# Nanobody mutations against an SCP2 domain-containing protein

The target is an SCP2 domain-containing protein from Wenzhouxiangella marina.

Target sequence: MPSHFHPDKIRDINATVRYVITGQGVWNITVSGGRVIVDQSDRPADATITMSAEDFMGLQSGTLNPMTAFMAGRVAIQGDLDTVLRFQSVFGQ

Starting nanobody, numbered sequentially along its chain: QVKLQESGGGLVQPGGSLRLSCASSVPVSRILQMGWYRQAPGKQRELVAGILIDGITNYADSVKGRFTISRDDAKNTVFLQMNSLTTEDTAVYYCNALRIFNFLLGNYWGQGTQVTVSS

Backbone model:
């Protein structure tokens, strides 16, 4: 079965996660009022996830194992970890 | 690892229409945002239209009312219907995808398809 986005999974979320790929850019993903907003502005976030462009490329190509990268601290997470886990659960399918 | 392939570009007369397609190697229903950007010679790449995972769309002011972005989940394809074309729409059009995967955000681009509006 194809999996797809379920709007009811985000109804009670009110948070922003900032994703930083050093050397590539910054993206803010906001969930509020059952809606998703993507922007690149400089604004506060409940959590920030940072990684290098090199590590990002390794993950894309399969030369860097995701579990290894996370356990080795190559993906930095600052702020509300529960929000990051919730975003991964909803969006990271 | 999102591979994007554009098609549907070409030469068209002013006032004409084209439909661009962007096929995705990953189900488009799992992609946070799909979009179309364009770059004319000597200009910066600019956003044309986007569609979010929840289906909400957005458009550049210069194309509102003329262009429509849509998504076909069964075909893993995003479309840009371009109507009432003018010479100012001449550009290479690029498909873009933002995807959250393994706690990370990926930003992926297609190779582009040329649209030329000329008499």
């Amino acid at each position: 079965m194809p999996s797809h986005f379920h709007p009811d999974k985000i109804r009670d979320i009110n948070a922003t996660v900032r994703y930083v790929i050093t050397g590539q850019g910054v993206w803010n993903i906001t969930v509020s009022g059952g809606r998703v907003i993507v922007d690149q502005s400089d604004r506060p976030a409940d959590a920030t996830i940072t990684m290098s462009a090199e590590d990002f490329m390794g993950l894309q190509s399969g030369t860097l194992n995701p579990m290894t990268a996370f356990m080795a601290g190559r993906v930095a997470i600052q702020g509300d970890l529960d929000t990051v886990l919730r975003f991964q659960s909803v969006f990271g399918q | 690892q999102v591979k994007l392939q554009e098609s549907g570009g070409g030469l068209v007369q002013p006032g004409g229409s084209l439909r661009l397609s962007c096929a995705s190697s990953v189900p488009v229903s799992r992609i946070l945002q799909m979009g179309w950007y364009r770059q004319a010679p000597g200009k910066q790449r600019e956003l044309v239209a986007g569609i979010l995972i929840d289906g909400i769309t957005n458009y550049a002011d210069s194309v509102k009312g003329r262009f429509t972005i849509s998504r076909d989940d069964a075909k893993n394809t995003v479309f840009l219907q371009m109507n009432s074309l003018t010479t100012e729409d001449t550009a290479v059009y690029y498909c873009n995808a933002l995807r959250i995967f393994n706690f990370l955000l990926g930003n992926y681009w297609g190779q582009g398809t040329q649209v030329t509006v000329s008499s």

Nothing here is measured in a lab: the structures and the effects of mutations are all computed predictions.

## Q33E

What does Q33E in CDR1 do to the starting design?

The modelled interface holds steady, and the start remains the current lead. Glutamine and glutamate both just graze the target's Val38, so the added charge seems to matter little. Elsewhere, the binder's Tyr108 gains a hydrogen bond to the target's Gln60.

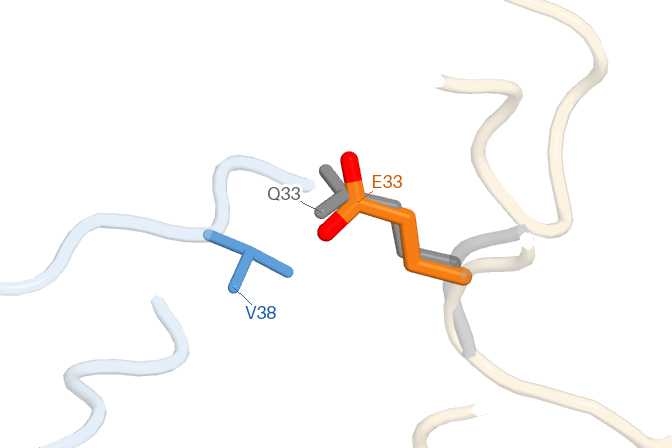
Q33E beside the target's Val38, with the old side chain gray, the new one orange and target residues blue. Throughout, dashed lines are the polar contacts of just the one model drawn; the text counts only contacts that most of the models share.

## L52F, I100T and G106A

How does L52F in CDR2 fare with I100T and G106A in CDR3?

The modelled interface deteriorates sharply, and the variant is dropped. In the current lead, Leu52 rests on the target's Val38, Ile100 lies against its Tyr19 and Phe91, and Gly106 brushes its Phe56. The variant cannot be placed reliably. Added bulk at 52 or 106 could be responsible, as could a polar threonine among aromatic rings.

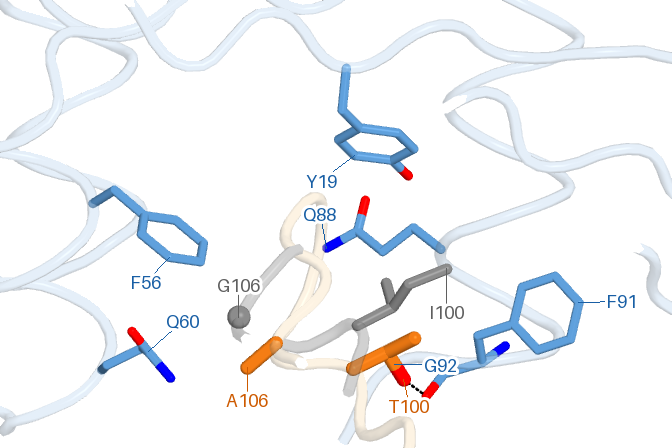
I100T and G106A, with the target's Tyr19, Phe56, Phe91 and nearby residues.

## D54N, G106L and Y108H

What happens when D54N in CDR2 joins G106L and Y108H in CDR3?

The trio is predicted to diminish binding greatly and is discarded. It removes the charge behind Asp54's salt bridge to the target's Arg35, enlarges Gly106, and replaces the tyrosine that leans on the target's Gln60. No dependable pose emerges, and the causes cannot be separated.

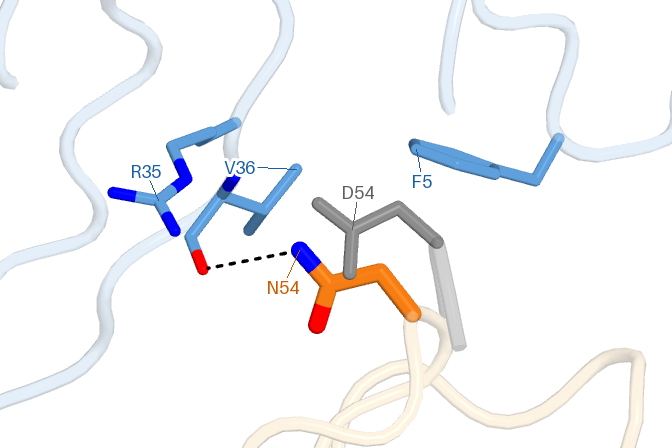
D54N, with the target's Phe5, Arg35 and Val36.

## Q33E and I56T

Does pairing Q33E with I56T in CDR2 change anything?

Predicted binding is essentially unchanged, so the current lead stays. Glu33 again skims the target's Val38, while Thr56 gives up isoleucine's contact with the target's Arg35. The binder's Asp54 trades its salt bridge for a hydrogen bond to the backbone of the target's Val36. Neither original contact with Arg35 looks essential.

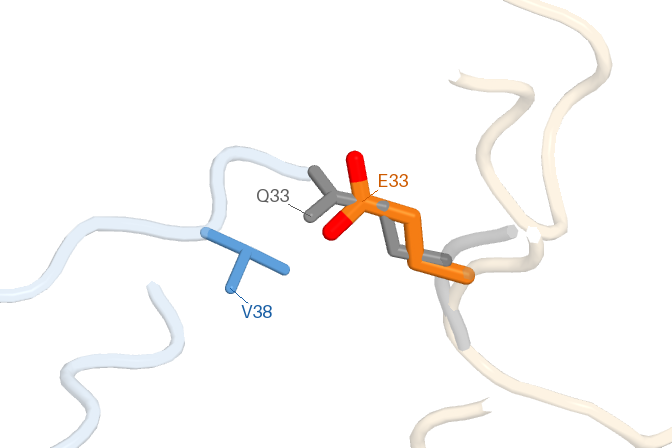
Q33E next to the target's Val38.

## N102A

What comes of N102A in CDR3?

The modelled interface improves, and this variant becomes the current lead. Asn102 touches the target's Pro66, whereas alanine reaches both Pro66 and Met67. A small nonpolar group plausibly suits this greasy helical patch better than an amide. The binder also gains hydrogen bonds from Ser29 to the target's His4 and from Asp54 to the target's Val36 backbone, though its Asn107 leaves the target's Trp27.

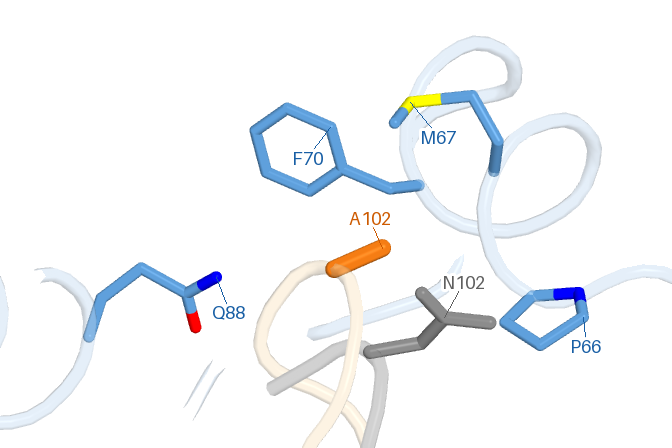
N102A, with the target's Pro66, Met67, Phe70 and Gln88.

## R30S

How does the current lead respond to R30S in CDR1?

This mutation is expected to hurt badly and is not kept. Arg30 hydrogen-bonds to the backbone of the target's Ser3 and lies against its Gln93, spanning the two ends of the target chain. Serine manages only a backbone hydrogen bond to Gln93, which suggests that arginine's reach matters. CDR3 contacts shift too, with Ile100 losing the target's Tyr19 and Phe101 losing the target's Gln93.

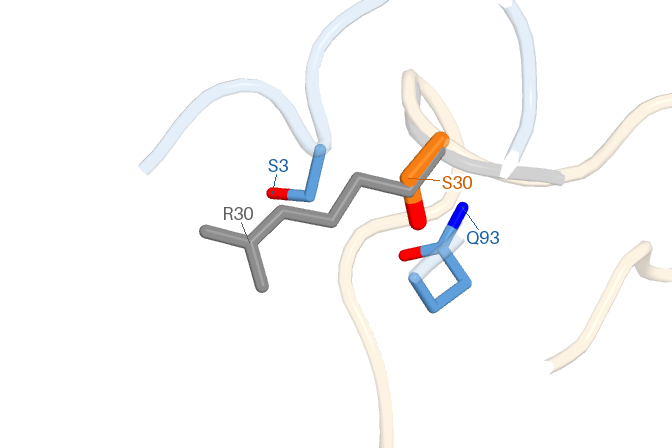
R30S near the target's Ser3 and Gln93, with the old binder laid onto the new pose.

## D54S and N107I

What is the effect of D54S in CDR2 together with N107I in CDR3?

The modelled interface deteriorates severely, leaving the current lead in place. Asp54 contacts the target's Phe5 and Val36 and bonds to the Val36 backbone, but serine merely grazes the target's Gly34. Position 107 moves from the target's Phe56 to its Trp27 and forms a backbone hydrogen bond to its Gln60, while the binder's Leu98 loses Trp27. Either the loosened CDR2 or the rearranged CDR3 could explain the decline.

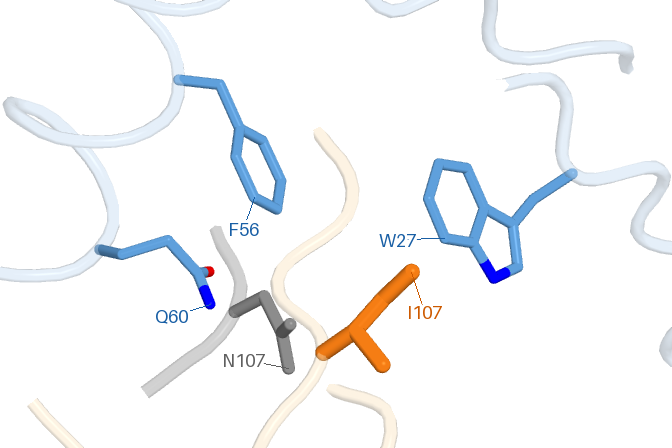
N107I, with the target's Trp27, Phe56 and Gln60.

## Q33E

How does Q33E behave with Ala102 in place?

It is expected neither to help nor to hurt, and is left out. Both side chains only skim the target's Val38. The binder loses Ser29's hydrogen bond to the target's His4 and Ile56's contact with the target's Arg35, at little apparent cost.

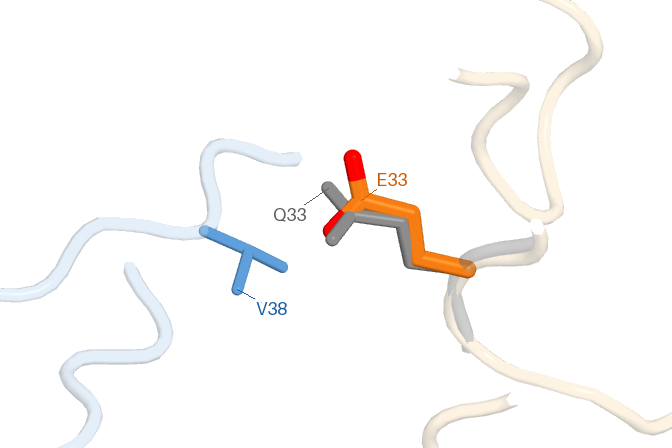
Q33E and the target's Val38.

## L52T and Y108S

What follows from L52T in CDR2 plus Y108S in CDR3?

The pair is predicted to boost binding, and both mutations enter the current lead. Leu52 sits on the target's Val38, whereas threonine settles against its Val36 and hydrogen-bonds to that residue's backbone. A short hydroxyl-bearing side chain may suit this strand because it can meet both kinds of surface.

Ser108 gives up tyrosine's contacts with the target's Leu59 and Gln60, and the binder's Arg30 shifts from the target's Ser3 to its His4. Thr52 is the likelier contributor, but it is not tested alone.

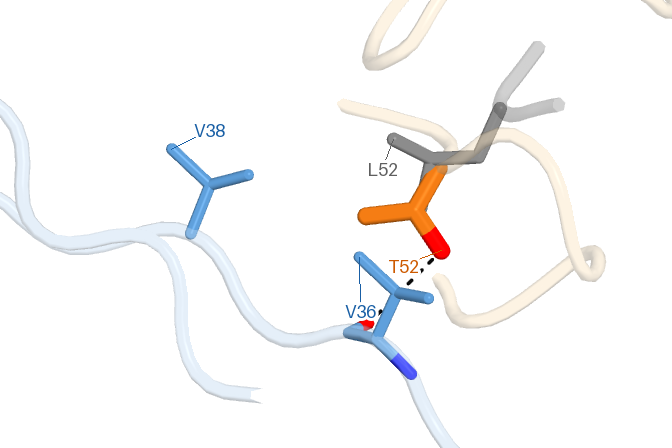
L52T, with the target's Val36 and Val38.

## R30S and F101I

How does R30S in CDR1 combine with F101I in CDR3?

The combination is expected to hurt, and neither mutation is adopted. Ser30 keeps a backbone hydrogen bond to the target's Gln93 but loses arginine's contact with its His4. Phe101 covers the target's Phe56, Leu59, Gln60 and Gln93, while isoleucine retains only Leu59. The binder's Phe103 also loses its hold on the target's Leu85 and Gln88. R30S is a suspect, given its earlier result alone.

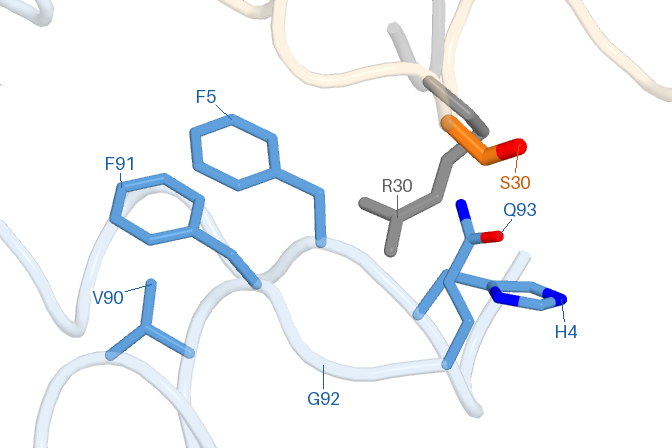
R30S, with the target's His4, Phe5, Gln93 and neighboring residues.

## R30S, Q33E and F101I

What if Q33E accompanies R30S and F101I?

The modelled interface again deteriorates relative to the current lead, which stays. Glu33 rests on the target's Val38 just as glutamine does. Ser30 still lacks the contact with the target's His4, and Ile101 holds only the target's Leu59, so the glutamate appears to offset nothing.

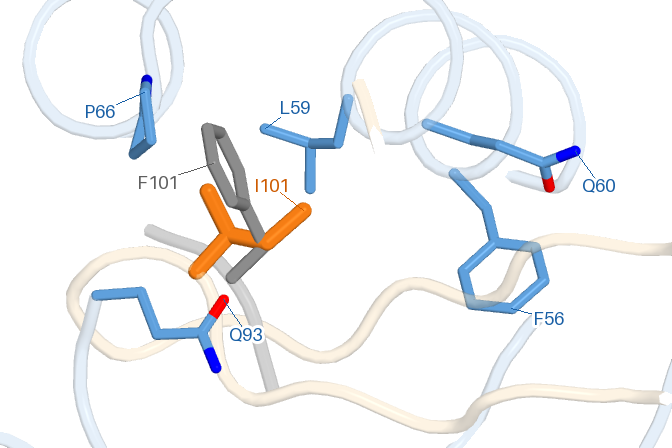
F101I, with the target's Phe56, Leu59, Gln60, Pro66 and Gln93.

## G106V

What does G106V do in CDR3?

It is predicted to diminish binding steeply and is set aside. Glycine lightly touches the target's Phe56, and valine adds only a slight brush with its Gln60. Nearby, the binder's Arg99 loses hydrogen bonds to the target's Gln60 and Gln93, and Phe101 comes off the target's Phe56. The loop may need glycine's small size or backbone freedom, which would also fit the variants carrying alanine or leucine here.

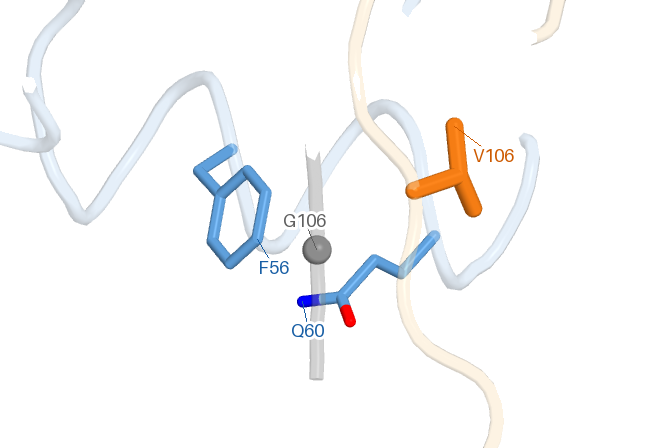
G106V beside the target's Phe56 and Gln60.

## L98I, I100S and A102V

How does CDR3 take L98I, I100S and A102V at once?

The modelled interface deteriorates drastically, so none is retained. In the current lead, Leu98 sits on the target's Trp27 and Ala102 on its Leu59. Ile100 contacts the target's Gln88, Phe91 and Gly92 and bonds backbone to backbone with its Gln93. The variant has no trustworthy pose. Serine removes nonpolar surface, as threonine did at position 100, but new branching at 98 or 102 could also disturb the loop.

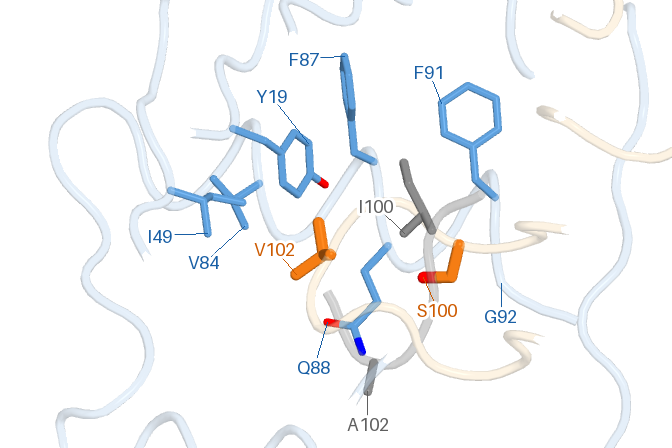
I100S and A102V, with the target's Tyr19, Gln88, Phe91 and surrounding residues.

## D54T, F103Y and L104F

Where does D54T in CDR2, with F103Y and L104F in CDR3, leave the design?

Predicted binding stays about level, and the current lead is retained. Thr54 preserves aspartate's contacts with the target's Arg35 and Val36, including the hydrogen bond to the backbone, and adds the target's Phe5. A negative charge therefore seems optional here. Tyr103 keeps phenylalanine's contacts with the target's Leu85 and Gln88. Phe104 occupies leucine's site among the target's Met51, Phe56, Leu59 and Val75, also reaching Ile49 and losing Asp55. The pocket apparently accepts a ring.

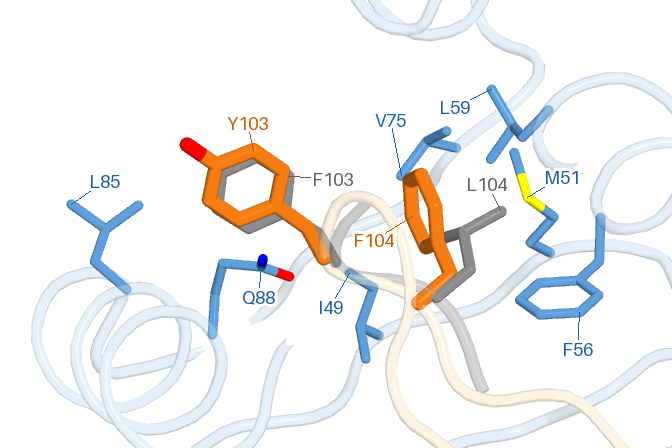
L104F and F103Y, with the target's Ile49, Met51, Leu59, Leu85, Gln88 and nearby residues.

## L98K and S108Y

What results from L98K and S108Y in CDR3?

Together they are expected to hurt a great deal, and the variant is discarded. Leu98 lies on the target's Trp27, Ser108 has no stable partner, and after the swaps no convincing pose is found. Since earlier leads carry Tyr108, the likelier cause is a charged lysine replacing a hydrophobic contact.

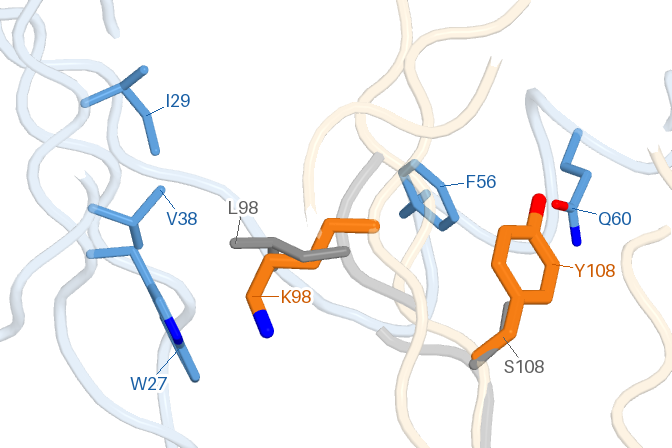
L98K and S108Y near the target's Trp27 and Gln60, with the variant laid onto the earlier design's pose.

## I56T, F101I and S108Y

What does I56T in CDR2 achieve alongside F101I and S108Y in CDR3?

The modelled interface improves, and all three are carried forward. Thr56 only skims the target's Arg35 and Val36, loosening isoleucine's contact with Arg35. Compared with phenylalanine, Ile101 keeps the target's Leu59 and Gln93, gives up Phe56 and Gln60, and gains Pro66. The restored Tyr108 rests on the target's Gln60, and the binder's Ile100 picks up the target's Tyr19.

Tyrosine may cover the surface that position 101 vacates. Both earlier F101I variants lack Tyr108 and Arg30, so context probably matters, though no single mutation can take the credit.

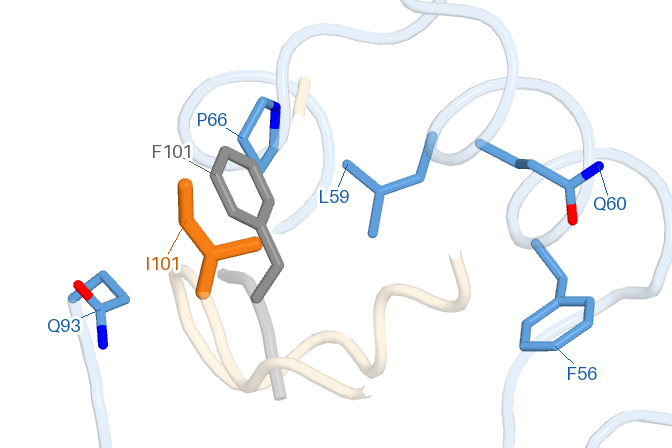
F101I among the target's Phe56, Leu59, Gln60, Pro66 and Gln93.

## The final design

The best design overall carries L52T, I56T, F101I and N102A, with position 108 back to tyrosine. Its interface is confidently modelled and predicted to be far better than the start's.

Final sequence: QVKLQESGGGLVQPGGSLRLSCASSVPVSRILQMGWYRQAPGKQRELVAGITIDGTTNYADSVKGRFTISRDDAKNTVFLQMNSLTTEDTAVYYCNALRIIAFLLGNYWGQGTQVTVSS

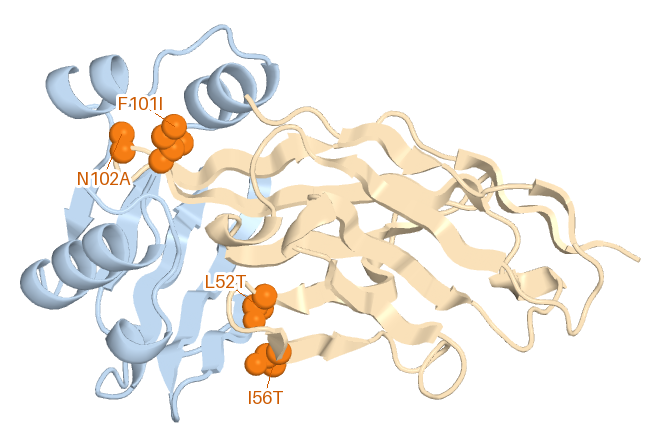
The whole final complex, with the target pale blue, the binder pale orange and side chains that differ from the start as orange spheres.

## What this target wants from a binder

The predictions favor a largely hydrophobic CDR3. The binder's Leu98 covers the target's Trp27, Ile100 its Tyr19 and Ile29, and Leu105 its Tyr19, Trp27 and Phe56. An aromatic residue at 103 lies against the target's Leu85 and Gln88, and leucine or phenylalanine at 104 sits among its Met51, Leu59 and Val75. Position 101 suits a nonpolar side chain on the target's Leu59, and 102 a small one beside its Pro66 and Met67.

In CDR1, the models favor the long Arg30 between the target's two ends, with Leu32 on the target's Ile29, Val38 and Phe91. In CDR2, they favor Ile53 against the target's Phe5 and Phe91, flanked by Thr52 and by aspartate or threonine at 54, both hydrogen-bonding to the target's Val36 backbone. The binder's positions 33, 56 and 108 appear more forgiving.

The clearest predicted liabilities are shortening Arg30 and enlarging Gly106. Lysine at 98 and small polar residues at 100 also look worth avoiding, although that evidence comes only from combined mutations.